Target, a DUF2911 domain-containing protein from an Acidobacteriota bacterium: MKKKLAIVALVWSFALIAAAQEKAPASPPAHAECKFPDGKTVKIDYSSPRMKGRKIYGGLVPYGQVWRTGANSATTFVTDTNLTVAGKEIPAGNYTMFTVPNQDKWVLIINKKTGEWGIPYKYESDELARVDMQVSKTSSAVENFTIGFDQSDDKCTLDLDWENTRASVDLAEKK

Starting design, a 68-residue minibinder: MDLSEYFNEEDMAEFLEVMRELEDGVYTYNTIERMRNLFRKVFGDDSKAIEAAVEAILERFREMNEQQ

This is the structural model for those sequences.
């Protein structure tokens, strides 16, 4: 029975090769924050992958499938205030965010399960909300996947930029 | 362990691309399915062996990426 021994040898071979890597993380941690006028915040922590010459949407990141919206661990979404997002309510709390990229419109998924790697996606029963995000084109290619906010007086616009695509949705405090 | 016994040139290029995606921590379902297809060439129809190999490799790369 050599197949189980081959599995063990294959795993050890990759562990030895990967252990020789001592460079900075390929997808470093990143943080985004939006602060409302009353001092309440939305905070997102993620790992920021680079394009590295790859085709992203429709390639590395397929359309129509759930994506953990970053690299490594699933992207966190923490709000200390109740939000309205595209007509859906998100209570204050700690969440994980996922997306479903599409050419015309993305879906943002807010999930109550936290601390997961995010692939495979087996968290449908813990979904709090699915909301649409609008898609636009960036003026030039964005090498580093970037989550950010455009702030106004009473709302935060969440932006996800990578390659030539921006996906956006407004977050507003409820009340 | 000689993967050339199972992989032609196209398979080897695919395998290296999959490994690079894992090292970068950027992999998706597409990456995992490509890895399963490659492992079918090694393990045939043994789905349990294929999934064990996939899970072991993913777990190892996750551990490495979480150390940073």

The site has two parts. A largely hydrophobic target helix, including Ile7, Leu10 and Phe14, lies against the binder's three helices. Target loops bearing Leu60, Arg68, Asn72, Trp117 and Ile119 meet the binder's loop at positions 25–28 and the end of its third helix. Nothing here has been measured: structures and outcomes alike are computed predictions. The starting design is the first lead.

## Round 1: Q68Y

Q68Y is predicted to bind far more weakly than the current lead. Gln68, the binder's last residue, rests on target Pro25, but with tyrosine there the binder cannot be placed reliably. That leaves no contacts to explain the loss, and Gln68 stays.

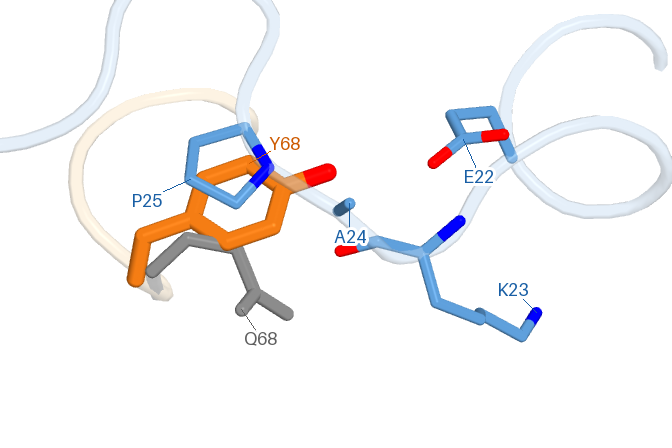
Q68Y beside target Glu22, Lys23, Ala24 and Pro25, with the old side chain gray, the new one orange and target residues blue. Throughout, dashed lines are the polar contacts of just the one model drawn; the discussion ignores those that don't recur across predictions.

## Round 2: F15K and G25Y

It would seem that F15K with G25Y leaves predicted affinity far lower. In the lead, binder Phe15 in the first helix lies against target Phe14, and the Gly25 backbone hydrogen-bonds to target Arg68 and Asn72. The variant has no dependable pose and is dropped. A charge on a hydrophobic face or a ring crowding the loop could each be responsible.

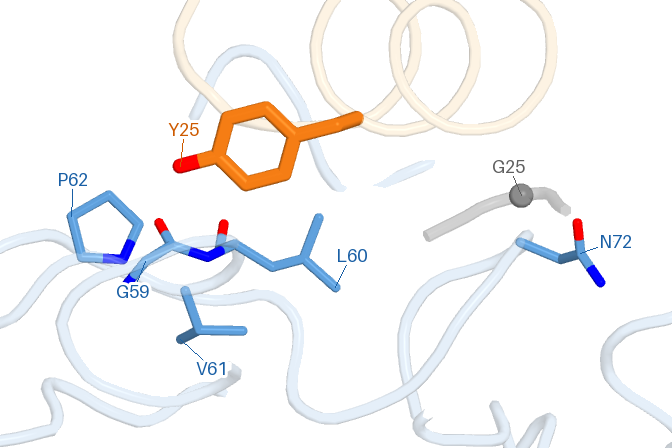
G25Y, laid onto the earlier design's pose, with target Leu60, Val61, Pro62 and Asn72.

## Round 3: Y29S and E66D

Y29S and E66D, when placed in the current lead, leave modelled binding about where it was. Tyr29, opening the binder's second helix, sits on target Ile119 and Pro120 and hydrogen-bonds to the Tyr121 backbone, whereas serine only grazes that region. In the third helix, the shorter Asp66 loses most of Glu66's contact with target Trp117. New packing of binder Leu3 and Phe61 on the target helix may compensate. The lead is unchanged.

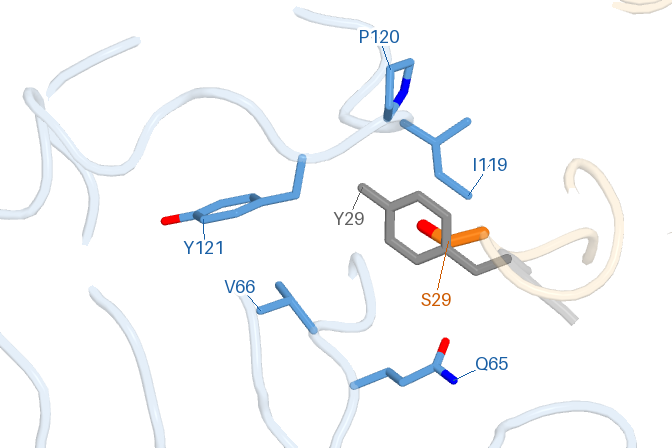
Y29S with target Gln65, Ile119, Pro120 and Tyr121.

## Round 4: R60E and E66D

Against the current lead, R60E with E66D is computed to be weaker. Binder Arg60, in the third helix, only brushes target Ala15, while Glu60 lies on Val11. Asp66 again falls short of packing on target Trp117. Either that loss or a carboxylate beside a hydrophobic side chain could be the cost, and neither substitution is kept.

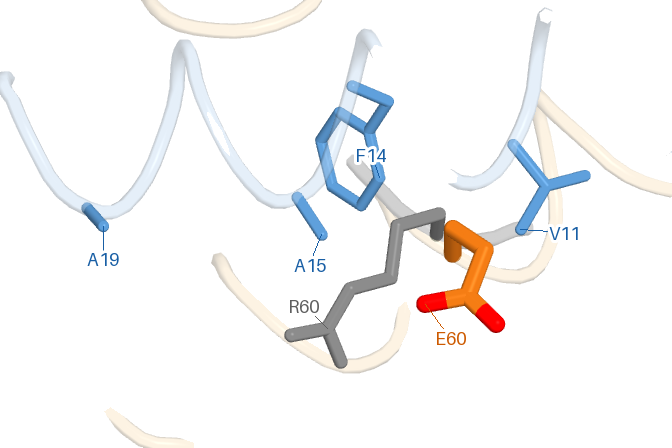
R60E with target Val11, Phe14, Ala15 and Ala19.

## Round 5: E66V

E66V appears to leave predicted affinity lower. Valine makes no lasting target contact, and binder Gln68 leaves target Pro25, although binder Leu3 gains target Leu10. Glutamate's length probably lets it reach the target's Trp117 ring where a short, branched side chain cannot. Glu66 stays.

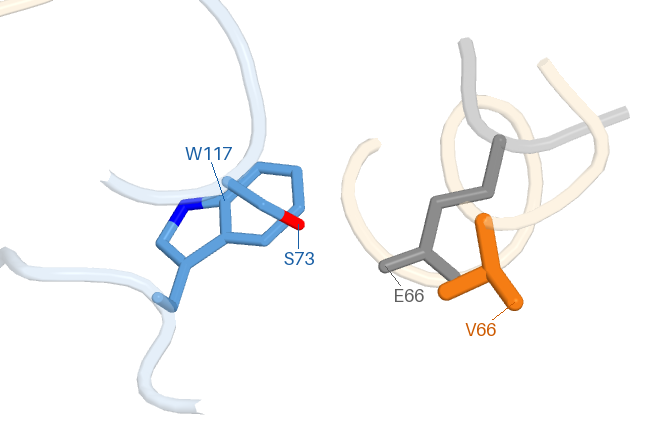
E66V with target Ser73 and Trp117.

## Round 6: Y27A

Y27A, placed in the current lead, shifts predicted binding favorably by a large margin. Tyr27 in the binder loop hydrogen-bonds to target Trp117 and lies against both it and Ile119. Alanine keeps only the backbone hydrogen bond to target Arg68.

The binder moves, bringing its Phe15 and Met19 onto target Val11 and its Thr28 against target Leu60, while Gln68 leaves target Pro25. Despite its own contacts, the ring may have been holding the rest of the binder away from a better fit. This variant becomes the lead.

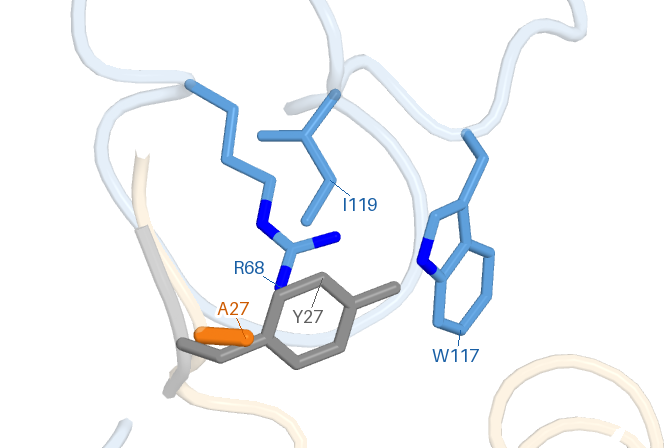
Y27A with target Arg68, Trp117 and Ile119.

## Round 7: M1E and F39Y

M1E with F39Y is modelled as weaker than the current lead. Binder Met1 covers target Lys3, Ala6 and Ile7, but glutamate merely skims Ala6. Phe39 in the second helix also meets target Ile7, a contact tyrosine does not hold, and binder Phe15 and Met19 come off target Val11. Added polarity probably suits this helix poorly, though the two effects cannot be separated. Both are discarded.

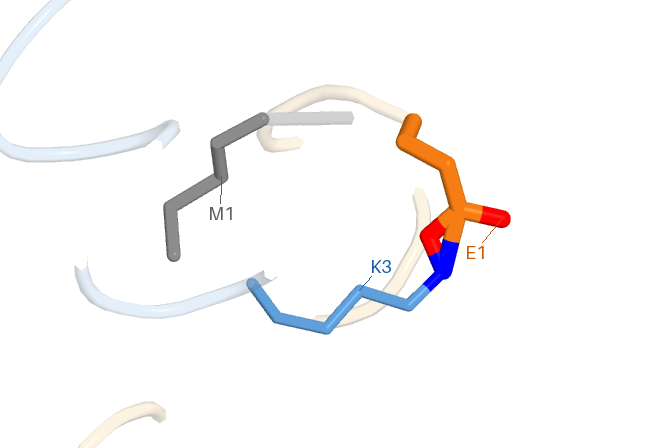
M1E near target Lys3, with the old binder laid onto the new pose.

## Round 8: Y29D and N65L

It would seem that Y29D with N65L leaves computed affinity higher. In the current lead, binder Tyr29 rests on target Gln65. Aspartate instead sits against target Pro120 and hydrogen-bonds to the Tyr121 backbone, a role that suits a short acceptor. In the third helix, Leu65 gives up asparagine's hydrogen bond and packing with target Asn72 but stays on Trp117, a natural partner for a nonpolar side chain.

Binder Ile32 also gains target Pro120, Tyr6 a hydrogen bond to target Lys3, and Asp46 a salt bridge to target Lys4. Neither substitution can be credited alone, and both enter the lead.

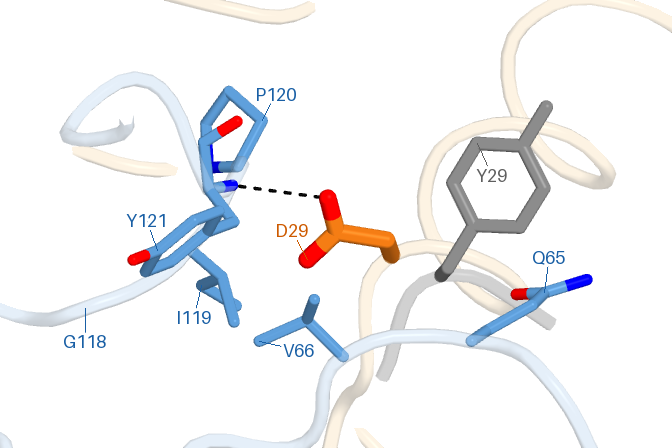
Y29D with target Gln65, Ile119, Pro120 and Tyr121.

## Round 9: G25M

Putting G25M into the current lead gives a large unfavorable shift in predicted binding. Methionine keeps the backbone hydrogen bonds to target Arg68 and Asn72 and even adds packing on Asn72. However, binder Asp24 loses its backbone hydrogen bond to target Ser27, and Tyr6 leaves target Lys3. The contacts hardly explain so large a drop; the loop may need a conformation that glycine adopts most easily. Gly25 stays.

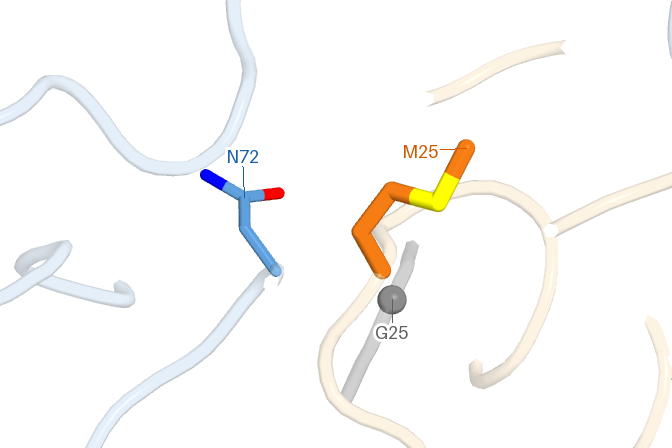
G25M with target Asn72.

## Round 10: E23V

E23V and the current lead are predicted to be about equivalent. Binder Glu23, late in the first helix, touches target Ala18, while valine finds no steady partner. That contact appears to matter little, and the lead stands.

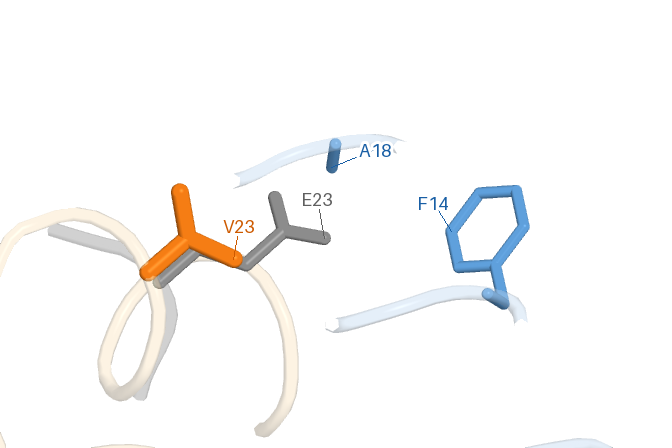
E23V with target Phe14 and Ala18.

## Round 11: L3F and A27Q

L3F with A27Q seems to leave modelled affinity lower. Near the binder's N-terminus, Phe3 keeps leucine's contact with target Leu10 and adds Ser13. Gln27 retains the backbone bond to target Arg68 and reaches Ile119. Meanwhile, some contacts with target Lys3 and Ile7 disappear. Either larger side chain might disturb the fit, and the pair is dropped.

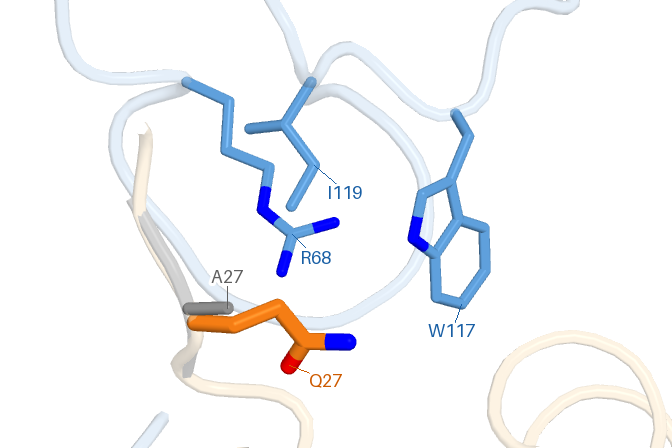
A27Q with target Arg68, Trp117 and Ile119.

## Round 12: M19T

M19T, when placed in the current lead, leaves predicted binding much where it was. Binder Met19 in the first helix lies on target Val11, whereas threonine only grazes Ala15. The binder shifts and its Phe15 also leaves Val11, suggesting that the target helix tolerates more than one packing arrangement. Met19 is retained.

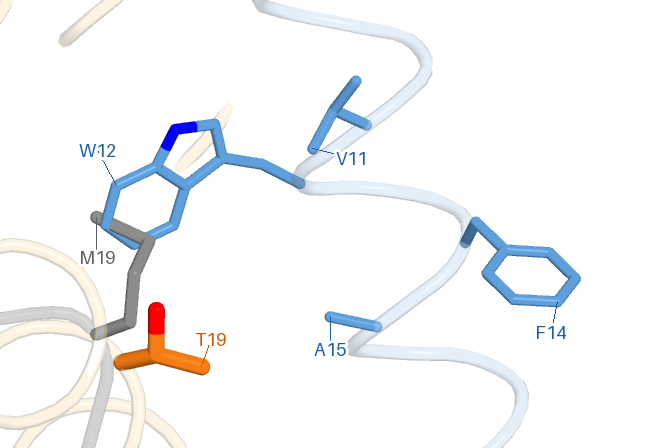
M19T with target Val11, Trp12, Phe14 and Ala15.

## Round 13: F39I and V42W

Compared with the current lead, F39I with V42W is computed to be roughly equivalent. Both second-helix positions lose target Ile7, and the tryptophan just brushes Lys4. Binder Phe43 picks up target Val8 and Ile57 picks up target Trp12, so one set of hydrophobic contacts may be replacing another. Neither substitution is carried forward.

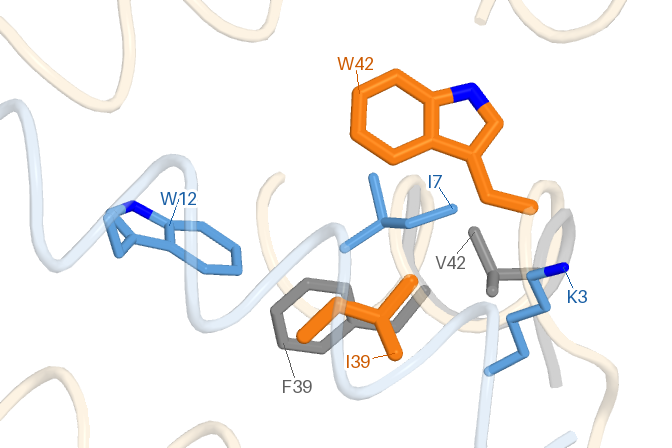
V42W and F39I with target Lys3, Ile7 and Trp12.

## Round 14: F39M and F43K

It would seem that F39M with F43K leaves expected affinity about unchanged. Binder Phe39 meets target Ile7, and Phe43 spans target Lys3, Lys4 and Ile7, while their replacements make only glancing contact. The salt bridge from binder Asp46 is lost too. These rings appear dispensable despite their packing, but the lead stays as it is.

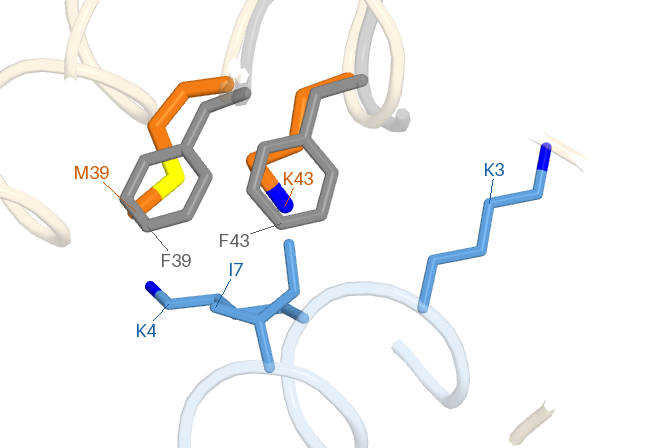
F43K and F39M with target Lys3, Lys4 and Ile7.

## Round 15: A27Q

A27Q, placed alone in the current lead, shifts modelled binding unfavorably. Glutamine adds a hydrogen bond to target Arg68 and packing on Ile119, but binder Val26 loses target Pro49 and Tyr6 loses target Lys3. As with tyrosine, a side chain long enough to reach Ile119 seems to cost more elsewhere than it gains. This could also account for round 11, and Ala27 stays.

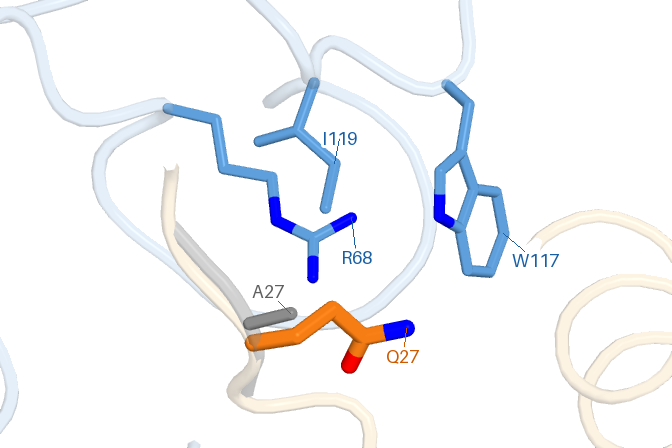
A27Q with target Arg68, Trp117 and Ile119.

## Round 16: Y6Q and D46E

Y6Q with D46E is predicted to be about level with the current lead. Both lie in binder loops. Gln6 loses tyrosine's hydrogen bond and packing with target Lys3, and Glu46 trades the salt bridge to target Lys4 for contact with the target's Met1 as the pose shifts. These lysine contacts probably contribute little, and the pair is not adopted.

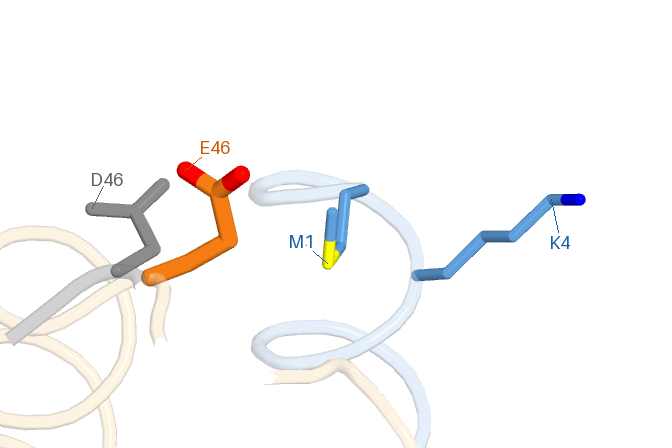
D46E with target Met1 and Lys4.

## The resulting design

The best design overall comes from round 8. It carries Y27A, Y29D and N65L, has a confidently modelled interface, and is predicted to bind far better than the start.

Final sequence: MDLSEYFNEEDMAEFLEVMRELEDGVATDNTIERMRNLFRKVFGDDSKAIEAAVEAILERFREMLEQQ

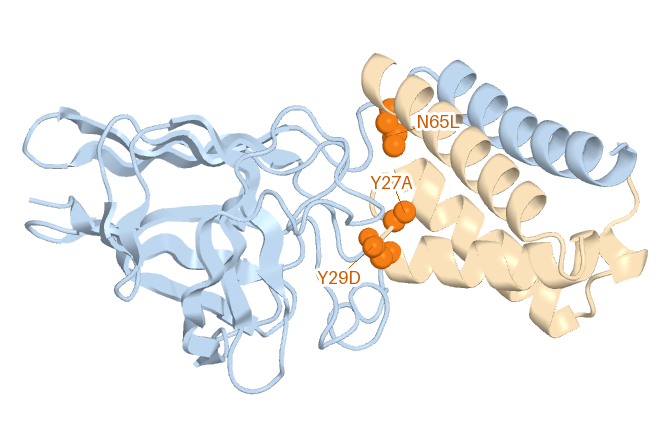
The whole final complex, with the target pale blue, the binder pale orange and side chains that differ from the start as orange spheres.

## What this target wants

The predictions favor a compact binder loop that offers its backbone to target Arg68 and Asn72, with glycine at 25 and alanine at 27. Alongside it, binder Asp24 forms salt bridges with target Lys52 and Arg54, while Val26 and Thr28 hold target Leu60, although these positions are never varied. Aspartate at 29, facing the target's Tyr121 backbone, and leucine at 65, on target Trp117, are favored as a pair. Glutamate at 66 is preferred to valine, apparently for its reach to the same ring.

The target helix is met mostly by hydrophobic binder side chains and is more forgiving, tolerating the changes at 19, 42 and 43, and isoleucine or methionine at 39. The predictions argue against larger side chains at binder positions 25 and 27, even when they add contacts, and against tyrosine at 68. They also suggest caution with lysine at 15 or glutamate at 1 or 60, though each is tested only alongside another substitution.